# Editing a minibinder against a Thermofilum 4VR domain protein

The target is a 4-vinyl reductase (4VR) domain-containing protein from Thermofilum sp.

Target sequence: MWVANAKERWMNFYQVYLASLVARLRGPQAGALREASEGAGRDLASYVGHLGMVAADVEDALALLNAAMGVADHLRVSVEGNVLEVRIHKPTCRMCPSVLNGGGQPTRECPLYGLVKGFLEGHGAASLEYAGLEPADGGEGCVLRYKLLAARLPRAAQAARAR

Starting binder: MIEEVKKEAKKARKEAEKEDSELSWKTLFRIMLKFKKKLYKSDEYDPYEKDELEGKFFNIFKREASEYLRRRRRRRRRR

A model of the two together, with the target as the first chain:
């Protein structure tokens, strides 16, 4: 079952390893996972910066992260008020530990929640506070929410926020 | 497949240069995803080959993004 799900998502060996590792960090380790993932995100930002890779705004930085890590087919970015939402297409998410449990249910121990914050802050695209991780779209998506303290935003999002 | 990826990545850089517009990671990722899906559907490659090719795809796009930034800096320095 889980092998078929992993194959349908085209998970590479590193993604299987990461998803497996996270799946085994349950319960009281959720805070530690988030903190460790945030640190890893900052390390990744430092690494891509050293490679000379630059993103123009938050949406582009998430596209860079997705290109580098192969997270999912779609990451949608939106800003409503002072909240940044990152919506992930769960059926193609290659970092999801729930693949090992037969898929379908979001996990509260998502490595992307911390990873995204660490990466965006480390890359200089935003300054964020955690604001919630929730299932979406009837289980077909995950929404990562962050309070925006500062950001380099796409023009459409800048115009909406200036109101 | 690698040569097709190189062609498409270079085309995207040249179009951005011609339009004097940004070469975004959103654009590069879209092209990369197209080729990853073609690779996924192919029967010509075993899993190890597919992992290797995915890495090569990313390196091709990294190279073109770096080249775009280098050329843009030269154009702006002439001012």
């Amino acid at each position: 079952m889980w092998v078929a799900n992993a194959k349908e998502r085209w998970m590479n060996f590193y993604q299987v390893y990461l998803a497996s590792l996270v799946a085994r960090l349950r319960g009281p380790q959720a805070g530690a996972l988030r903190e460790a993932s945030e640190g890893a995100g900052r390390d990744l930002a430092s690494y891509v910066g050293h490679l000379g890779m630059v993103a123009a705004d938050v949406e582009d930085a998430l596209a860079l992260l997705n290109a580098a890590m192969g997270v999912a087919d779609h990451l949608r970015v939106s800003v409503e008020g002072n909240v940044l939402e990152v919506r992930i297409h769960k059926p193609t998410c290659r970092m999801c530990p729930s693949v090992l449990n037969g898929g379908g249910q979001p996990t509260r121990e998502c490595p992307l929640y911390g990873l995204v914050k660490g990466f965006l802050e480390g890359h200089g695209a935003a300054s964020l506070e955690y604001a919630g991780l929730e299932p979406a779209d009837g289980g077909e998506g995950c929404v990562l929410r962050y309070k925006l303290l500062a950001a380099r935003l796409p023009r459409a999002a800048q115009a909406a926020r200036a109101r | 497949m690698i040569e097709e990826v190189k062609k498409e990545a270079k085309k995207a850089r040249k179009e951005a240069e011609k339009e004097d517009s940004e070469l975004s990671w959103k654009t590069l990722f879209r092209i990369m995803l197209k080729f990853k899906k073609k690779l996924y559907k192919s029967d010509e490659y075993d899993p190890y080959e597919k992992d290797e090719l995915e890495g090569k795809f990313f390196n091709i796009f990294k190279r073109e993004a770096s080249e775009y930034l280098r050329r843009r800096r030269r154009r702006r320095r002439r001012r």

Every structure and binding outcome here is a computed prediction, not a measurement.

1. Q: What do F29Q, Y48L and D51E do to the starting binder, our first baseline? A: Predicted affinity falls. In the baseline, Phe29 on the binder's second helix lies against target Asn66 and Ala67, while Tyr48 and Asp51 on its third helix meet target Phe13 and Asn12, respectively. Removing two aromatic rings may cost packing, but the model cannot place this design reliably, so its new contacts are unknown.

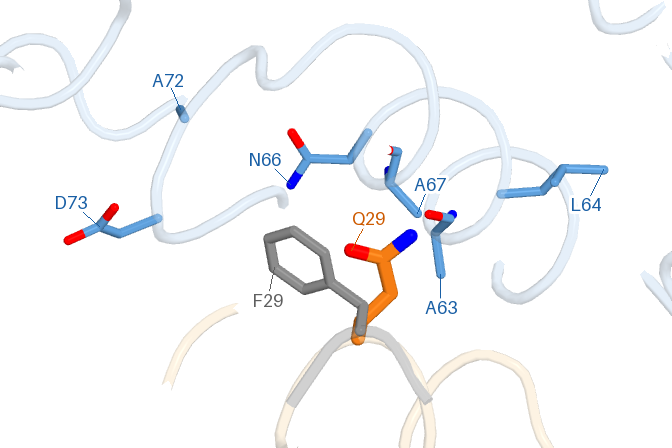
F29Q laid onto the baseline pose near target Asn66, Ala67 and Asp73, with the old side chain gray, the new one orange and target residues blue. Each close-up shows one of several predicted models, with close polar atoms joined by dashes; the text goes by what most predictions agree on, which may be fewer bonds.

2. Q: How about F29I, K37R and K50L? A: The trio is predicted to impair binding. Binder Lys37 normally forms a salt bridge with target Asp73, and binder Lys50 rests on target Trp10. Arginine keeps the charge at 37, so the lost ring at 29 or the shorter side chain at 50 seems a likelier cause, though the pose is too uncertain to tell.

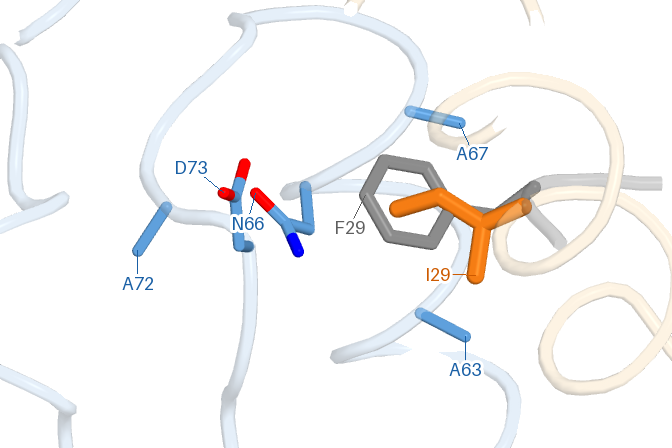
F29I beside target Asn66, Ala67 and Asp73.

3. Q: What happens with K50E, F58Y and L69H? A: Predicted affinity drops sharply, and no dependable pose emerges. Binder Phe58 sits against target Met53, Ala67 and Ala68, and binder Leu69 against target Val54. The edits bring polar groups to both greasy contacts, which may be costly, while also reversing the charge beside target Trp10.

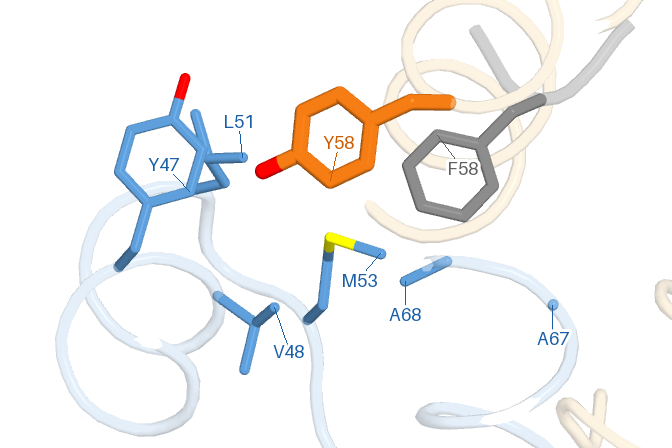
F58Y laid onto the baseline pose near target Met53, Ala67 and Ala68.

4. Q: How does the binder respond to W25F, Y40V and F58N? A: The modelled interface deteriorates badly. Binder Trp25 nestles among target Met53, Asp60, Ala63, Leu64 and Ala67 and hydrogen-bonds to the backbone of target Val54, which a phenylalanine side chain cannot do. The binder also gives up Tyr40, which touches target Trp10, and the ring at 58. Shrinking three aromatics together plausibly explains why no clear pose remains.

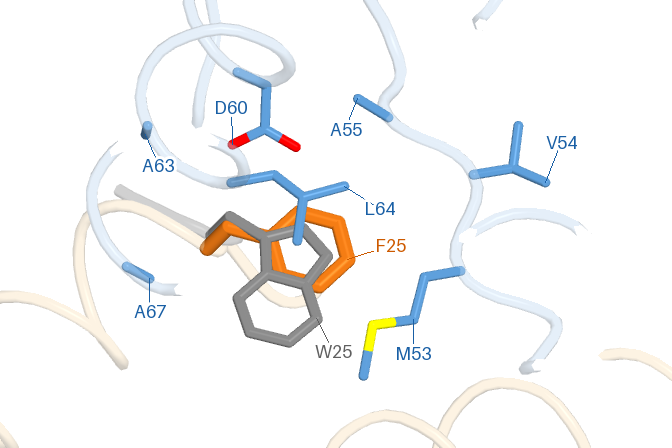
W25F among target Met53, Val54, Asp60, Leu64 and Ala67.

5. Q: What comes of S24T, K36R and Y48F? A: Predicted affinity rises, and this design becomes the baseline. Binder Arg36 remains near the like-charged target Arg94, as lysine was, but adds a hydrogen bond to the backbone of target Ala67. Binder Thr24 still only grazes target Asp60, and binder Phe48 keeps the contact with target Phe13. Elsewhere, binder Glu54 gains a salt bridge to target Arg94, while binder Asp51 eases off target Asn12. The new polar contacts may explain the gain, but no edit is isolated.

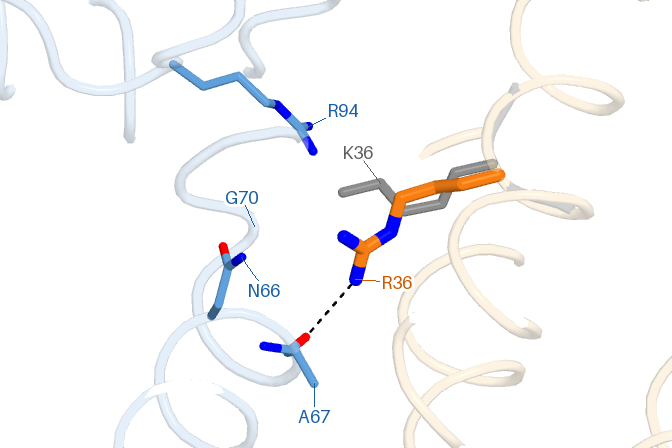
K36R near target Asn66, Ala67, Gly70 and Arg94.

6. Q: Where do M32Y, Y40W and R76Y lead? A: They are predicted to be very damaging. In the baseline, binder Met32 touches target Ala67, binder Tyr40 meets target Trp10 and hydrogen-bonds to target Arg94, and binder Arg76 has no lasting partner. Larger rings at 32 and 40 could crowd the interface, although there is no trustworthy pose in which to check.

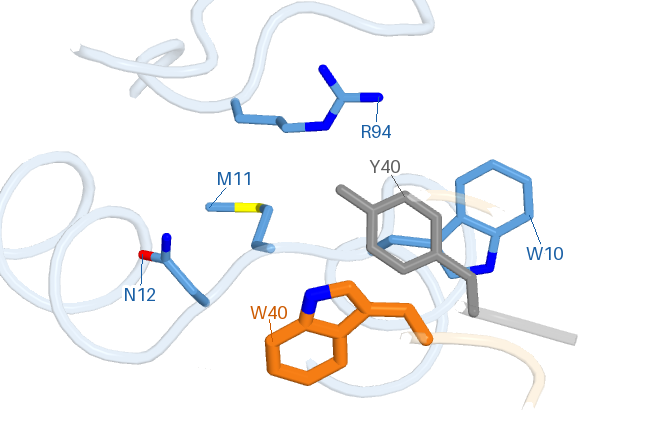
Y40W near target Trp10, Asn12 and Arg94.

7. Q: What is the effect of K26Y, F29V and M32E? A: Predicted affinity decreases steeply, leaving the binder's placement unresolved. Binder Lys26 had formed a salt bridge with target Glu59, which tyrosine cannot replace. Valine offers less surface than binder Phe29 spread over target Asn66, Ala67 and Asp73, and glutamate at 32 puts a charge where methionine met target Ala67. Any of these could contribute.

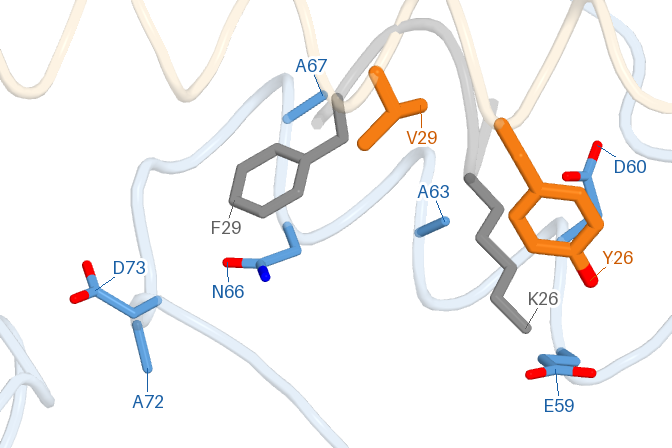
K26Y and F29V laid onto the baseline pose near target Glu59, Asp60, Asn66, Ala67 and Asp73.

8. Q: And E22V, K26L and R36E? A: These are predicted to impair binding severely. Glu22, in a binder loop, has no steady contact to lose. Leucine at 26, however, cannot pair with target Glu59, and glutamate at 36 cannot donate a hydrogen bond to the backbone of target Ala67. An acid might seem suited to nearby target Arg94, but the pose is too doubtful to show whether they meet.

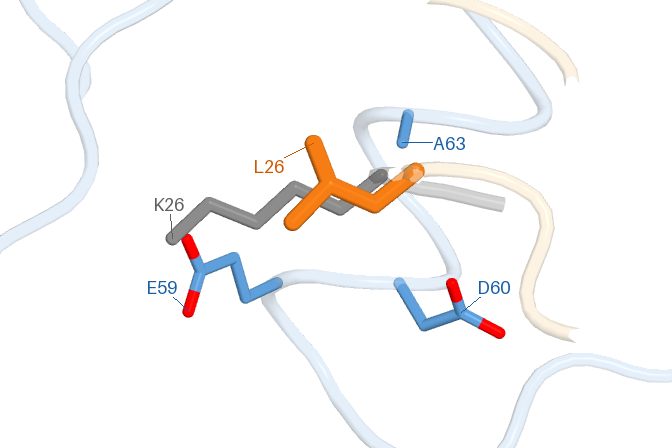
K26L beside target Glu59, Asp60 and Ala63.

9. Q: What if E22I accompanies K50E and F58Y? A: Predicted affinity plunges, again without a reliable pose. The latter two edits also appeared in design 3, so suspicion falls on them. An acid may suit target Trp10 less than lysine does, or a hydroxyl may sit poorly by target Met53, Ala67 and Ala68. Neither design separates these possibilities.

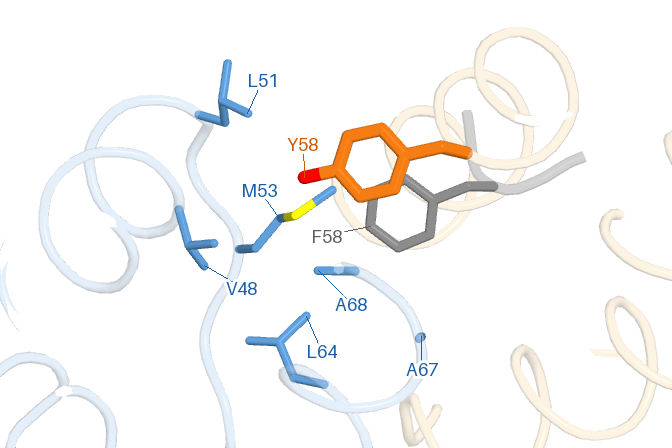
F58Y near target Met53, Leu64, Ala67 and Ala68.

10. Q: What does E22D do alone? A: Predicted affinity decreases. Neither acid at this loop position holds a steady target contact, so the effect appears indirect. Binder Arg36 trades its hydrogen bond to the backbone of target Ala67 for one to that of target Trp10, and binder Trp25 gains contacts with target Val54 and Ala55. Meanwhile binder Glu54 loses target Arg94, and binder Phe58 loses target Ala68. The contacts do not reveal why a shorter loop residue causes this shift.

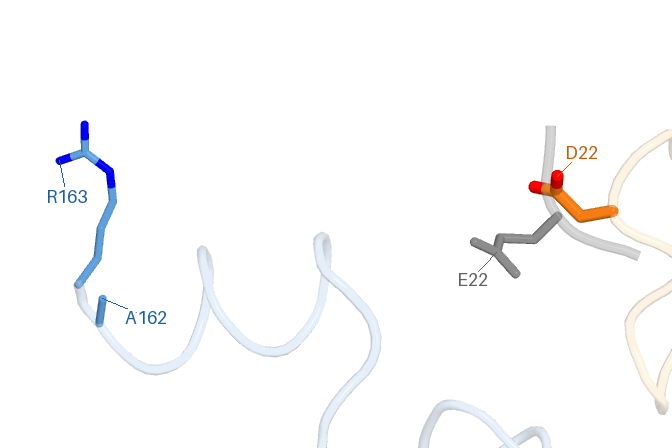
E22D with target Ala162 and Arg163.

11. Q: How do T24N, F48L and F58W fare? A: The modelled interface deteriorates greatly, and no pose can be trusted. Binder Thr24 only brushed target Asp60, but leucine at 48 removes the ring that met target Phe13. Tryptophan at 58 may also be too bulky for the site by target Met53, Ala67 and Ala68.

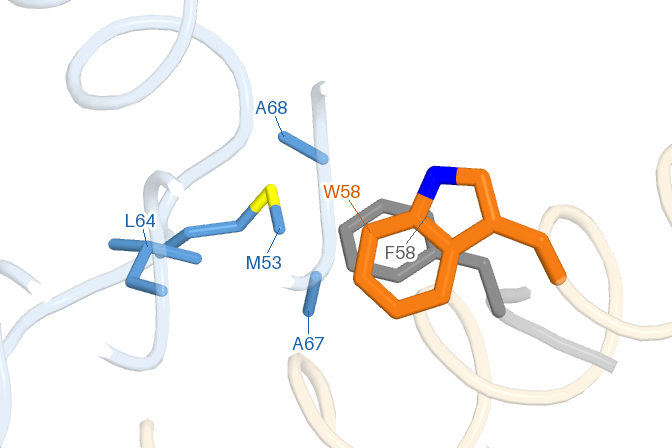
F58W near target Met53, Leu64, Ala67 and Ala68.

12. Q: What about F58I by itself? A: It is predicted to be damaging. Where binder Phe58 reached target Met53, Ala67 and Ala68, isoleucine keeps only Ala67, and binder Arg36 loses its hydrogen bond to that residue's backbone. This isolated edit suggests that being hydrophobic is not enough here: the site seems to need the reach and flat shape of a phenyl ring.

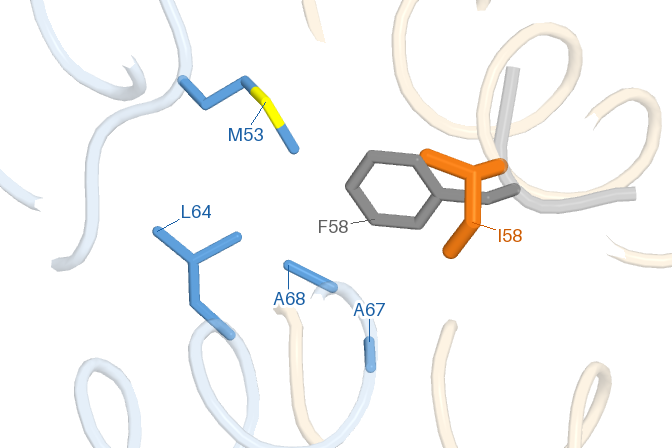
F58I near target Met53, Leu64, Ala67 and Ala68.

13. Q: What follows when E22D is combined with D51E and L69F? A: Predicted affinity falls. The longer binder Glu51 lies more fully against target Asn12, while binder Phe69, like the leucine before it, only skims target Val54. As with E22D alone, binder Arg36 switches from target Ala67 to Trp10, and binder Trp25 gains a hydrogen bond to target Val54. Trp25 also loses target Ala67, and binder Lys37 its salt bridge to target Asp73. The loop edit may again be responsible.

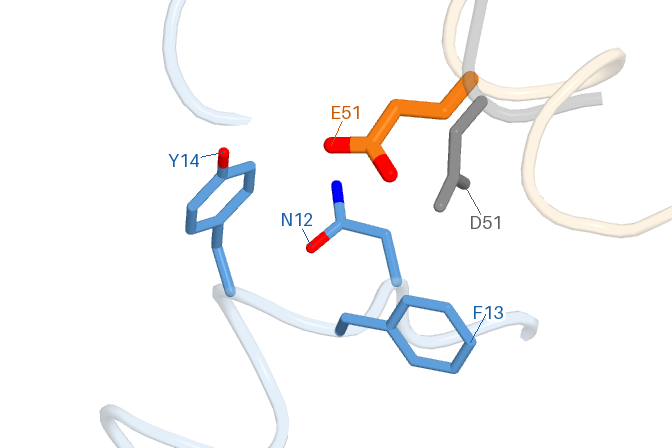
D51E beside target Asn12, Phe13 and Tyr14.

14. Q: What do T24S, R36K and F58L bring? A: The modelled interface deteriorates. The first two edits restore starting residues: binder Ser24 still grazes target Asp60, and binder Lys36 lacks arginine's hydrogen bond to target Ala67. Binder Leu58 holds target Met53 and Ala67 but misses Ala68, and the salt bridges to target Asp73 and Arg94 disappear. This fits a preference for arginine at 36 and phenylalanine at 58, without apportioning the loss.

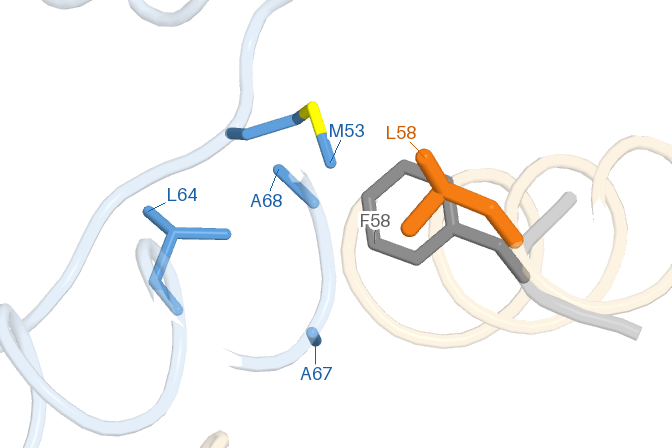
F58L near target Met53, Leu64, Ala67 and Ala68.

15. Q: What is the result of E22R, E54K and L69F? A: They are predicted to be tolerated, with about the same affinity, so the baseline stays. Binder Lys54 replaces the salt bridge to target Arg94 with a like-charge encounter, but binder Arg36 is no longer close to that arginine, and binder Asp51 gains a hydrogen bond to target Asn12. Binder Arg22 and Phe69 make only glancing contact with target Ala56 and Val54, respectively. Either the changes offset one another or that salt bridge matters little.

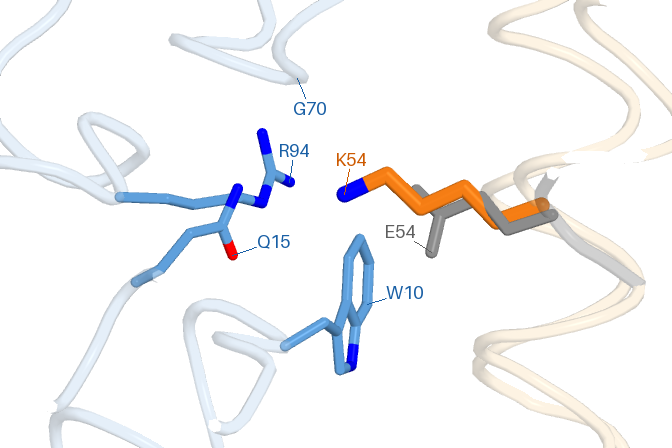
E54K near target Trp10, Gln15, Gly70 and Arg94.

16. Q: How do F29Y, Y40Q and R72Y play out? A: Predicted affinity increases, making this the new baseline. Binder Tyr29 keeps a ring against target Asn66 and Ala67 and adds hydrogen bonds to Asn66 and the backbone of target Ala72 and Asp73. Binder Gln40 still touches target Trp10 but loses the hydrogen bond to target Arg94, and position 72 remains without a steady partner. The hydroxyl at 29 is the likeliest source of the gain, though it is not tested alone.

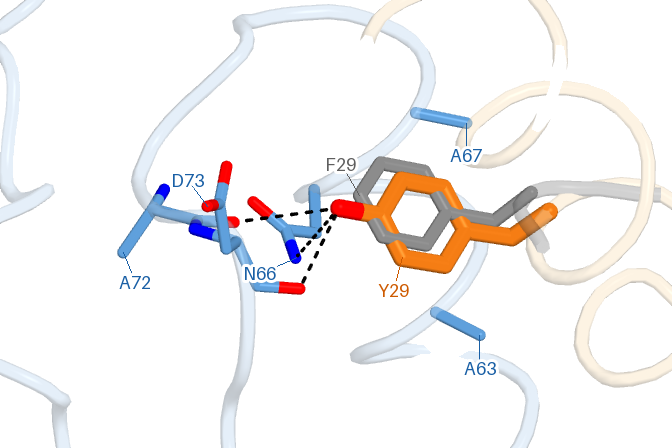
F29Y beside target Asn66, Ala67, Ala72 and Asp73.

17. Q: What does S66L do? A: It is predicted to improve binding, and the edit is kept. Ser66, on the binder's third helix, had no steady contact with the target, whereas leucine reaches target Gly52 and Met53. As the only edit, it earns the credit, probably by extending the hydrophobic cover that binder Trp25, Phe58 and Lys62 already give target Met53.

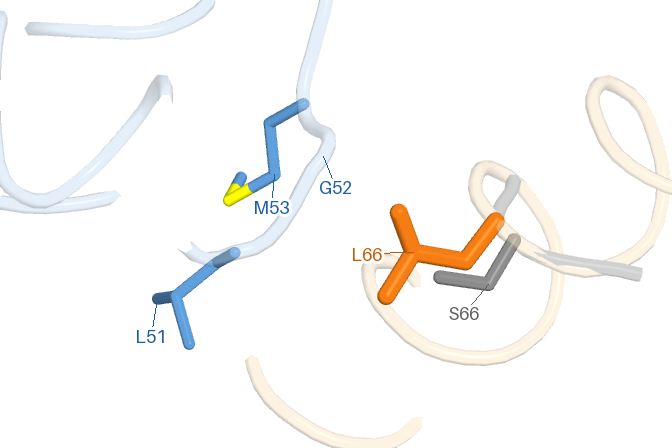
S66L beside target Leu51, Gly52 and Met53.

Design 17 is the best overall, carrying S24T, F29Y, K36R, Y40Q, Y48F, S66L and R72Y. Its interface is modelled with confidence, and it is predicted to bind far better than the starting binder.

Final binder: MIEEVKKEAKKARKEAEKEDSELTWKTLYRIMLKFRKKLQKSDEYDPFEKDELEGKFFNIFKREALEYLRRYRRRRRRR

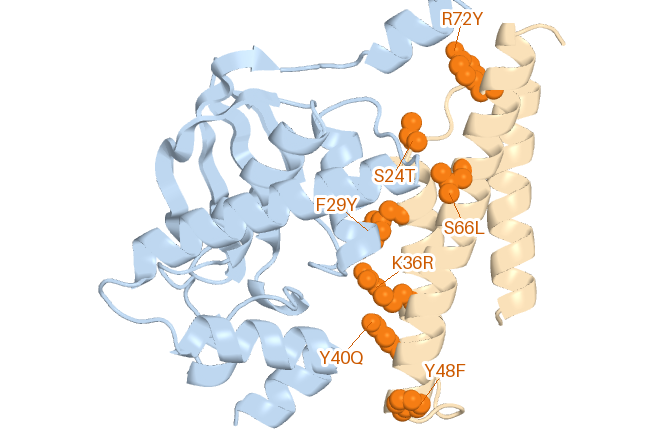
The final complex, with the target pale blue, the binder pale orange and side chains that differ from the start as orange spheres.

So what does this target want? The predictions favor hydrophobic cover for its patch around Met53, Leu64, Ala67 and Ala68, supplied by binder Trp25, Met32, Phe58 and Leu66. The evidence is most direct at 58 and 66, where single edits favor phenylalanine over isoleucine and leucine over serine. At binder position 29, the favored residue is tyrosine, which can both pack on target Ala67 and hydrogen-bond to the backbone of target Ala72 and Asp73.

Around that patch, the predictions favor positive side chains facing the target's acids. In the final model, binder Lys26 forms a salt bridge with target Asp57 and lies against Glu59 and Asp60, while binder Arg36 and Lys37 pair with target Asp73. Binder Gln40 and Lys50 rest on target Trp10, and binder Asp51 hydrogen-bonds to target Asn12. The pairing of binder Glu54 with target Arg94 looks more negotiable.

The predictions argue against replacing binder Phe58, and against aspartate at 22, despite its lack of steady contact. Less certainly, since these edits came in groups, they also disfavor shrinking Trp25, removing the ring at 29 or 48, replacing Met32, and giving up the positive charge at 26, 36 or 50.